# Reshaping a minibinder for a GntR family regulator

The target is a GntR family transcriptional regulator from Rhodospirillales.

Target sequence: MTTTLNRQTMSSGLTALLRDAILNGQIAEGTQLRQDALARQYEVSRIPVREALRQLEAEGLIIGHAHRSSVVASLSLSEITEIFEIRSILEPHLLRRSLIHLSTADFDRAESVLDAYDAALDAGDMARWGELNWVFHQMLLEPAERPQTMAIVDGLRRRVDRYTRLQINLTDGARKSRLEHRAILAKARAGAVEDCAAMVRDHILGAAGDLTGFLRDNYGKA

Starting binder: EEKIYFKANLKYVDKDGNVLDEDTIYVELILDDDGDLRVYMYDDRDDLGDDDLDIPDVDVDIPVDGPDDYVDDQDIQMYVLIKLFK

Modelled complex:
Amino acid sequence: MTTTLNRQTMSSGLTALLRDAILNGQIAEGTQLRQDALARQYEVSRIPVREALRQLEAEGLIIGHAHRSSVVASLSLSEITEIFEIRSILEPHLLRRSLIHLSTADFDRAESVLDAYDAALDAGDMARWGELNWVFHQMLLEPAERPQTMAIVDGLRRRVDRYTRLQINLTDGARKSRLEHRAILAKARAGAVEDCAAMVRDHILGAAGDLTGFLRDNYGKA
Amino acid sequence: EEKIYFKANLKYVDKDGNVLDEDTIYVELILDDDGDLRVYMYDDRDDLGDDDLDIPDVDVDIPVDGPDDYVDDQDIQMYVLIKLFK
């Protein structure tokens, strides 16, 4: 009796502590929590931790697989392909609407971002070139004045940011992205709206295809 | 379907090369019959489900700004995959 009640009380207590930490912003909402780390942190066995994580998942406060607690992260080539396909529809749409709002000064600033991006690639500074890649595309899309669409696109781009960094690291992505960025910007400067939109679509789909193809082709060599 | 397993020895390393923390994860690569590659990472060896597996080690440096820097699981996955495939 006492042992069972103590274990149930520990699980309920841990659930409440974690819920409060998530709701108070001490833990980012939607964060996957590592079962082993929590067990160490709270000096409890994995059983009450696993039970607490299952409850938090049921409440929608953490990402699925909590009851499997051992899955820290997952990746699927079909999921990558689908997310990049959605981006390949929405981002050219935003670009078409954005280009009429961009000035020569805007294009000059975008070119300066690309200069810094290329330098960060040469320096191997992944944090820096990852940020600059984001900034370049944001500069081209945000002036579309479509906040609902932009929020969806921003969410998708955050979800796949690591896939873009993988593509650049594992494939010829550094060389290709330099060339594609400059070509996109040149079409944008020229007012060639549909050509620019097509280049953005092909840039997105090409990155996904290069990454997924590389991982599939090199599976047994890892 | 085909499965490959690795034990990833994570070292959290600052800009000066100091190892600030260490961890272990287990990586499962699955190529299914439809040609989809899935990558799973686990924090417990027992979750791989095959006690007889001979699992090669790989050492993975995870760059951090300092001892309080949080590295989410997606970034850990990225660094592991770079090491495995590069």

All structures here are computer models, and every effect on binding is predicted from them rather than measured.

## 1. Leucine in place of Tyr40

Tyr40, on the binder's third strand, rests against the target's Val71 and Ser74. Leucine here is predicted to improve binding, and this variant becomes the reference, the design that later changes build on. Leu40 still meets Ser74, suggesting that the site needs no aromatic ring, though the contacts do not explain the gain.

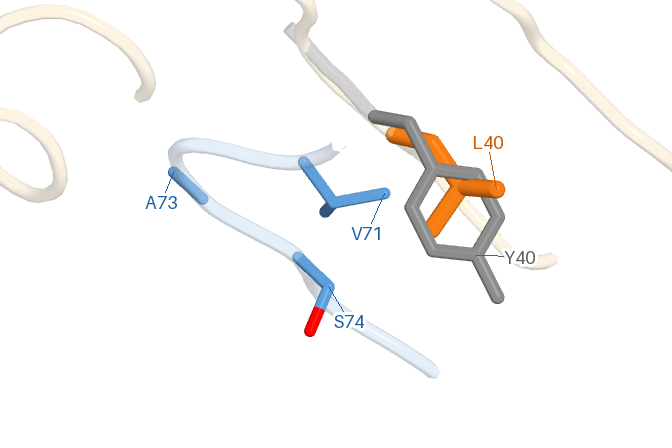
Leucine in place of Tyr40 near Val71, Ala73 and Ser74, with the old side chain gray, the new one orange and target residues blue. Only one of the repeated predictions is pictured each time, with dashes for its possible hydrogen bonds; only those that persist from model to model count as bonds in the text.

## 2. Leucine in place of Asp73

Asp73, in the binder's helix, touches the target's Val72. The leucine variant ranks lower and is dropped. Leu73 meets the target's Val71 instead, while binder residues Met41 and Tyr42 lose their packing against Val72 and Val71. The leucine may crowd the neighboring strand.

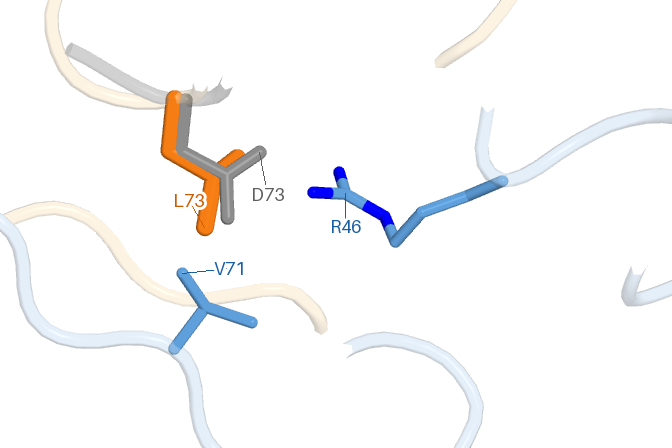
Leucine in place of Asp73, with the target's Arg46 and Val71.

## 3. Glutamine in place of Asp43

The binder's loop residue Asp43 also lies against the target's Val72. Glutamine leaves predicted binding about the same, so the reference stands. Gln43 only grazes the target's Ser70 and Val72, suggesting that the old contact contributes little.

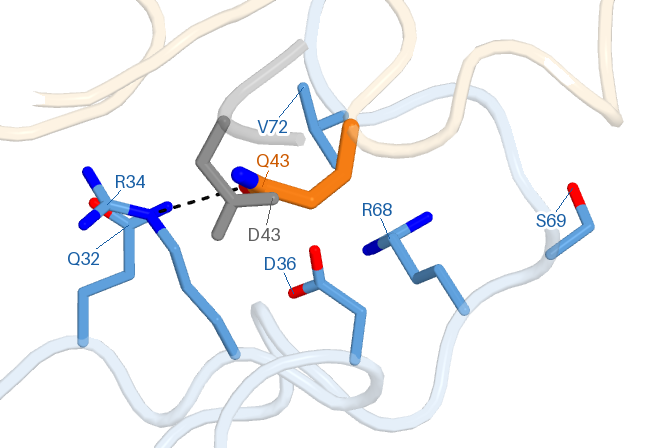
Glutamine in place of Asp43, with target residues including Ser69 and Val72.

## 4. Lysine in place of Glu2, valine in place of Phe6

On the binder's first strand, Glu2 hydrogen-bonds to the target's Tyr219, and Phe6 touches its Ala222. The double change ranks about level with the reference and is not kept. Lys2 lies against Tyr219 and bonds to it through the binder's backbone, while Val6 hardly reaches Ala222. Neither the acid nor the ring seems essential.

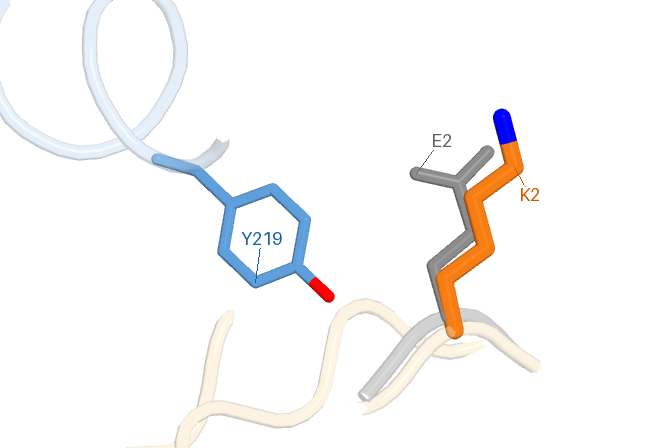
Lysine in place of Glu2, beside the target's Tyr219.

## 5. Valine in place of Gln77

From the binder's helix, Gln77 reaches the target's Ala73 and Ser74. Valine is predicted to destabilize the complex, so glutamine stays. Val77 retains only Ala73, and the binder's Gln74 loses its hydrogen bond to the target's Arg162. Valine is probably too short, and its branching near the backbone suits helices poorly.

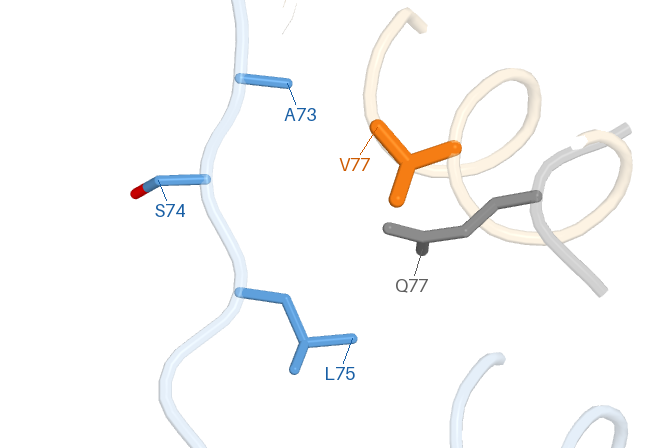
Valine in place of Gln77, with the target's Ala73, Ser74 and Leu75.

## 6. Aspartate in place of Gln74

The binder's Gln74 lies along the target's Arg162 and hydrogen-bonds to it. With aspartate, predicted binding is essentially unchanged, and the reference holds. Asp74 forms a salt bridge with Arg162, perhaps just trading one polar interaction for another of similar worth.

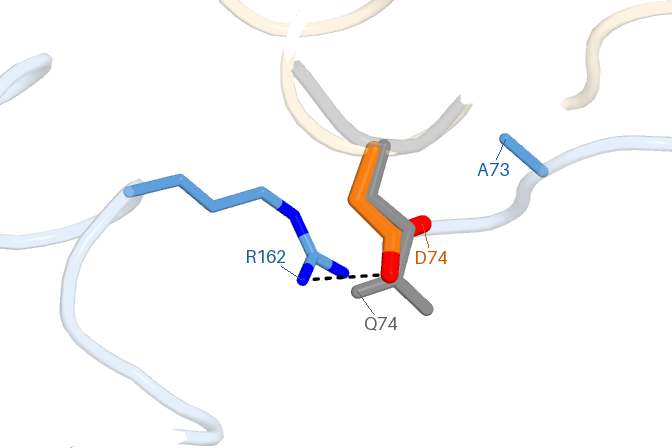
Aspartate in place of Gln74, with the target's Ala73 and Arg162.

## 7. Valine in place of Asp72

Asp72, in the loop before the binder's helix, makes a salt bridge with the target's Arg162. The valine variant ranks about the same and is set aside. Val72 only brushes the arginine, which also loses its hydrogen bond to the binder's Gln74. Water may compensate for these lost polar partners.

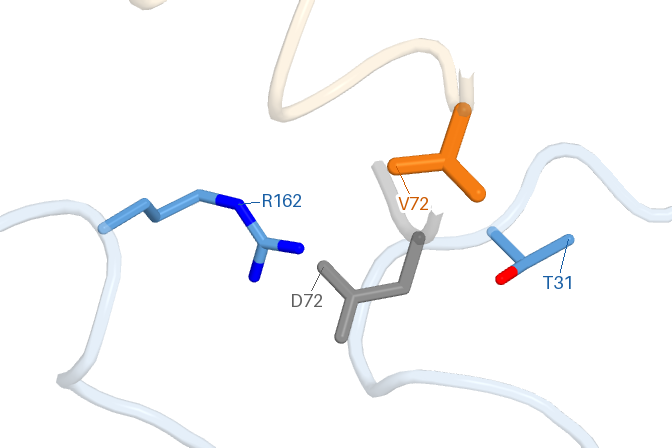
Valine in place of Asp72, with the target's Thr31 and Arg162.

## 8. Phenylalanine in place of Asp75, leucine in place of Ile82

In the binder's helix, Asp75 forms a salt bridge with the target's Arg162, and Ile82 sits against its Leu166 and Asn169. Predicted binding is far weaker with this pair, which is discarded. The variant cannot be placed reliably on the target. Lost charge pairing or altered packing could be responsible, but the two changes cannot be separated.

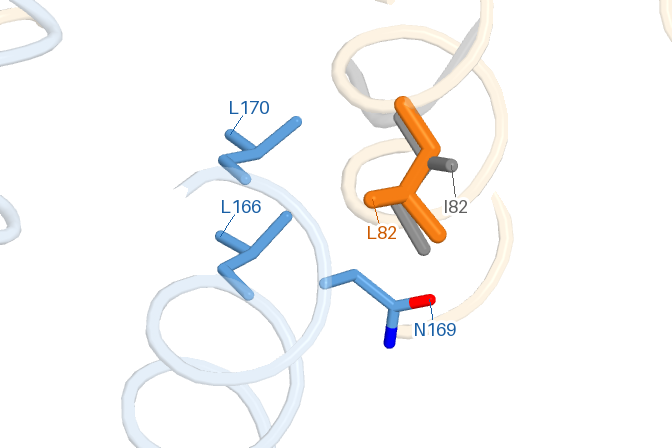
Leucine in place of Ile82, overlaid on the reference pose near the target's Leu166, Asn169 and Leu170.

## 9. Leucine in place of Glu2

The binder's Glu2 offers its side chain to the target's Tyr219 for a hydrogen bond. Leucine is predicted to impair binding severely and is not adopted. Leu2 still contacts Tyr219, but the binder's Leu37 loses its backbone pairing with the target's Leu77 and its contact with Leu215. Since lysine is tolerated in variant 4, a hydrophobic residue here may pull the binder into a poorer pose.

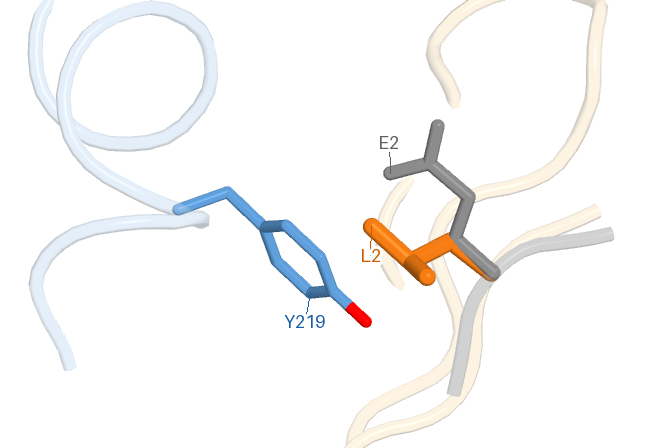
Leucine in place of Glu2, beside the target's Tyr219.

## 10. Lysine in place of Ile4

Ile4, on the binder's first strand, leans on the target's Tyr219. Lysine is predicted to stabilize the complex and joins Leu40 in the new reference. Lys4 preserves the packing and adds hydrogen bonds to the backbone of the target's Tyr219 and Gly220. Its hydrocarbon stem probably stands in for isoleucine while its amine reaches free carbonyls at the end of the target helix.

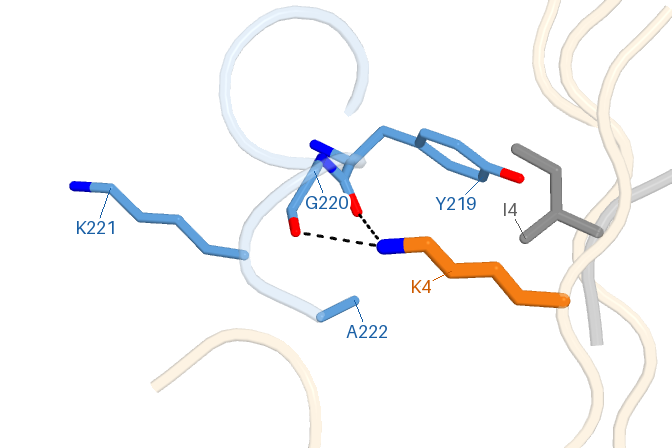
Lysine in place of Ile4, with target residues Tyr219 through Ala222.

## 11. Leucine in place of Phe85

Phe85, at the end of the binder's helix, nestles among the target's Leu170, Phe214, Leu215, Asn218, Tyr219 and Ala222. Predicted binding is weaker with leucine, so the ring stays. Leu85 loses touch with Leu215, Asn218 and Tyr219, and probably underfills the pocket.

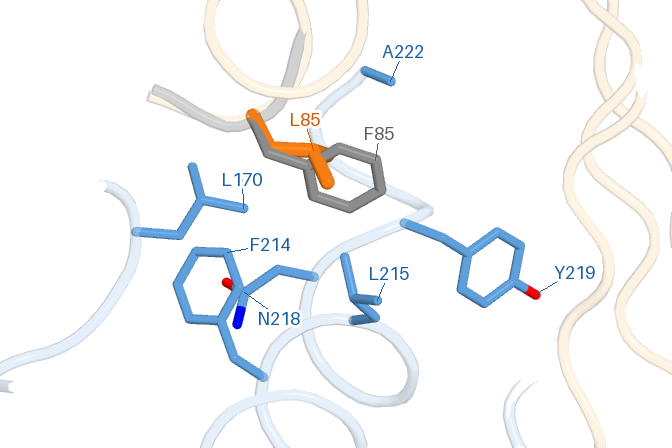
Leucine in place of Phe85, among target residues including Leu170, Phe214 and Leu215.

## 12. Isoleucine in place of Leu29

Leu29, on the binder's second strand, also touches the target's Tyr219. Isoleucine makes little difference to the ranking and is not carried forward. Ile29 maintains that contact, so either shape seems acceptable, although some contacts elsewhere slip.

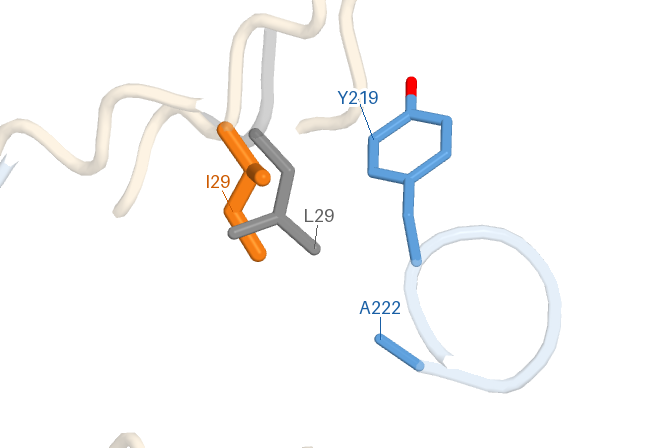
Isoleucine in place of Leu29, with the target's Tyr219 and Ala222.

## 13. Aspartate in place of Glu22

Glu22, on the binder's second strand, only skims the target's Ile47. Predicted binding hardly moves with aspartate, and the reference remains. Asp22 has no consistent partner on the target, as might be expected when a peripheral side chain is shortened.

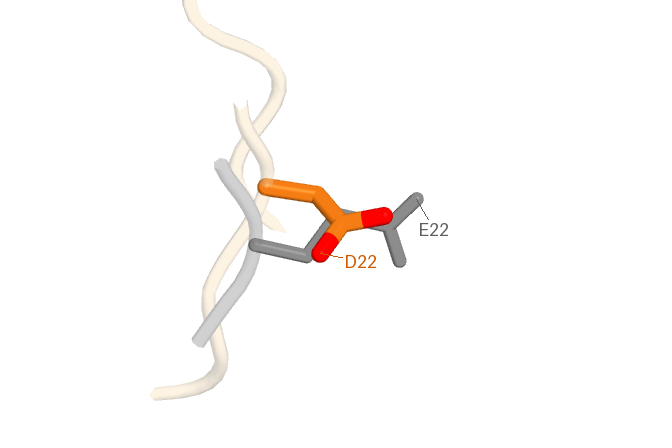
Aspartate in place of Glu22, with no target residue near enough to show.

## 14. Histidine in place of Leu37

Leu37, on the binder's third strand, pairs backbone to backbone with the target's Leu77 and tucks its side chain among Leu77, Leu215 and Tyr219. The histidine variant ranks far lower and is rejected. No dependable bound arrangement emerges. A polar ring likely fits this hydrophobic site poorly and may unsettle the strand pairing too.

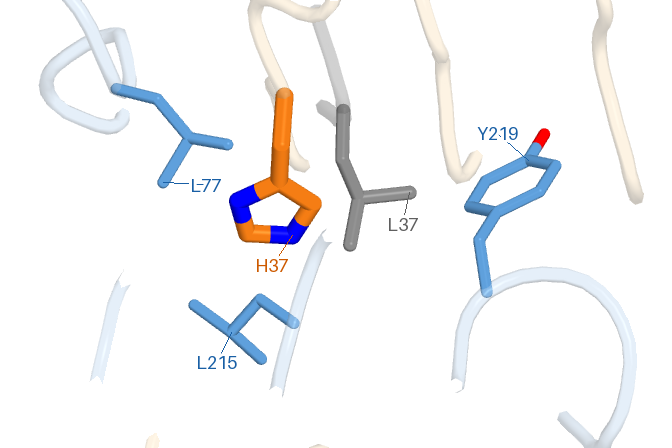
Histidine in place of Leu37, with the target's Leu77, Leu215 and Tyr219.

## 15. Isoleucine in place of Phe85, arginine in place of Lys86

The binder's Phe85 occupies the pocket around the target's Phe214, while neighboring Lys86 scarcely reaches the target's Asn169 and Leu170. Together, the changes are predicted to destabilize the complex greatly, and neither is kept. Arg86 gains a hydrogen bond to the Asn169 backbone, but Ile85 touches only Phe214. Lost pocket packing is a plausible cause, given variant 11, though arginine may contribute.

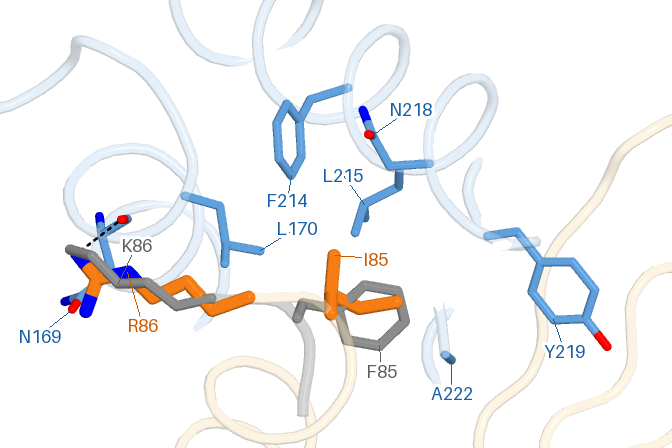
Isoleucine and arginine in place of Phe85 and Lys86, with target residues including Asn169, Leu170 and Phe214.

## 16. Glutamine in place of Asp23

Asp23, on the binder's second strand, forms salt bridges with the target's Arg46 and Arg50 and rests on its Ile47. Glutamine is predicted to impair binding, so aspartate stays. Gln23 makes only glancing contact with the target's Gln35 and Arg46. The arginines apparently favor a negative charge that a neutral amide cannot supply.

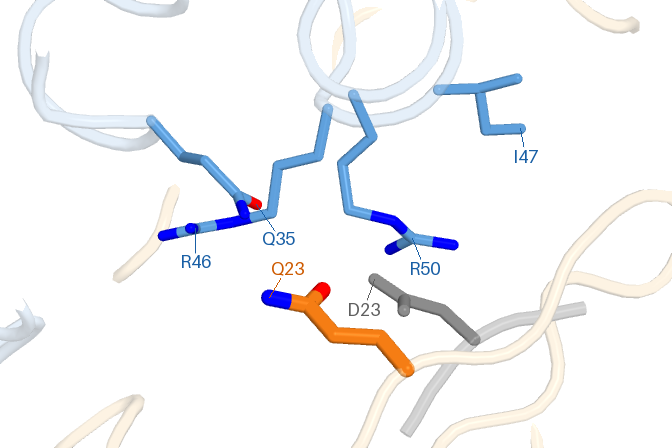
Glutamine in place of Asp23, with the target's Gln35, Arg46, Ile47 and Arg50.

## 17. Histidine in place of Phe6, glutamate in place of Gln74

The binder's Phe6 touches the target's Ala222, and its Gln74 hydrogen-bonds to the target's Arg162. Predicted binding is stronger with both changes, and this variant becomes the reference. His6 hardly meets Ala222, Glu74 lies against Arg162 without the hydrogen bond, and the binder's Tyr79 gains contact with the target's Met126. An acid near Arg162 might help, but aspartate there makes little difference in variant 6. The contacts leave the gain unexplained, and neither change can take sole credit.

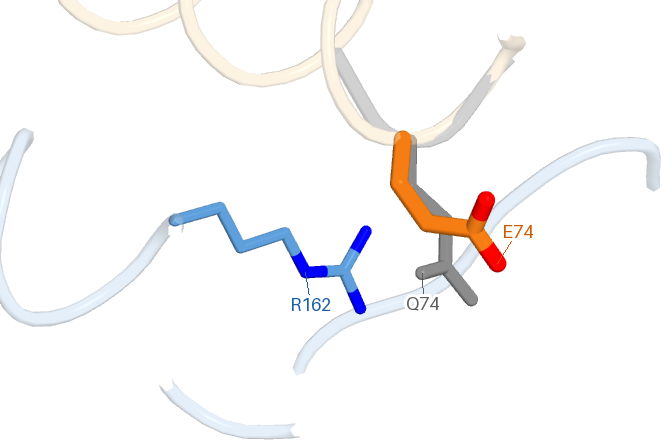
Glutamate in place of Gln74, beside the target's Arg162.

## 18. Phenylalanine in place of Glu22, leucine in place of Phe85

The binder's Glu22 just brushes the target's Ile47, while its Phe85 fills the pocket by the target's Phe214. This variant ranks far below the reference, which is retained. Phe22 finds no lasting contact, and Leu85 holds only the target's Leu170 and Ala222. Leucine alone is unfavorable in variant 11, and the larger drop here could reflect Phe22 or the changed reference.

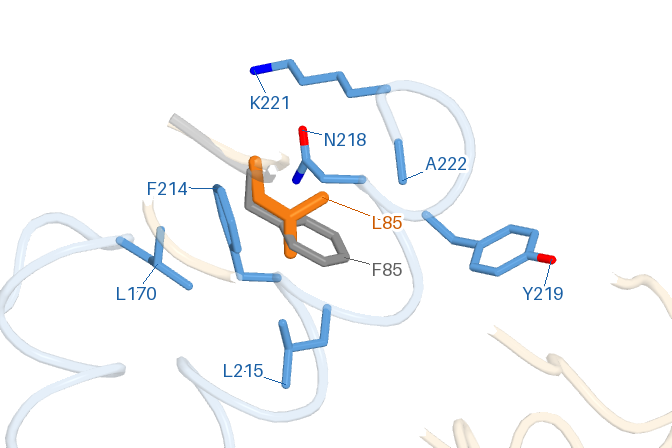
Leucine in place of Phe85, with target residues including Leu170, Phe214 and Ala222.

## What the predictions favor

The best design is variant 17, which ranks far higher than the start and carries Leu40, Lys4, His6 and Glu74.

Final binder: EEKKYHKANLKYVDKDGNVLDEDTIYVELILDDDGDLRVLMYDDRDDLGDDDLDIPDVDVDIPVDGPDDYVDDEDIQMYVLIKLFK

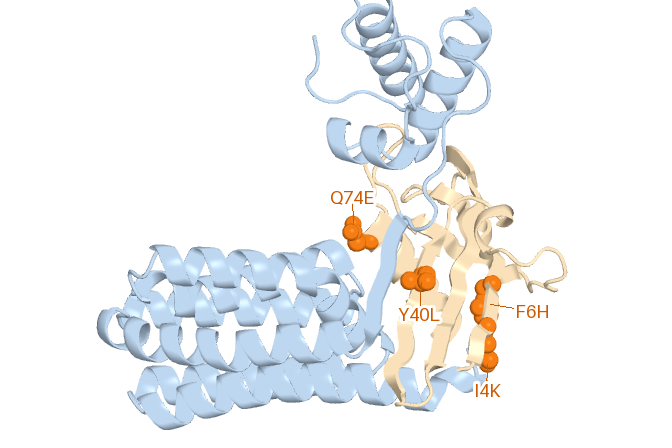
The final complex, with the target pale blue, the binder pale orange and side chains that differ from the start as orange spheres.

The modelled interface centers on the binder's third strand, where Leu37, Val39 and Met41 pair with the target backbone between Val72 and Leu77. The predictions favor hydrophobic anchors, with leucine at binder position 37 and a full phenylalanine ring at 85. Along the helix, the binder's Met78, Leu81 and Ile82 cover the target's Leu166, though none is tested alone.

Around that core, the predictions favor polar binder residues: lysine at 4 to reach the target backbone at Tyr219 and Gly220, an acid at 23 facing the target's Arg46 and Arg50, aspartate at 73 and glutamine at 77. Leucine is preferred to tyrosine at 40, while positions 29, 43 and 72 tolerate the changes tried.

They argue against shrinking the binder's Phe85, putting a polar ring at 37, neutralizing Asp23, combining Phe75 with Leu82, or placing aliphatic side chains at 2, 73 or 77.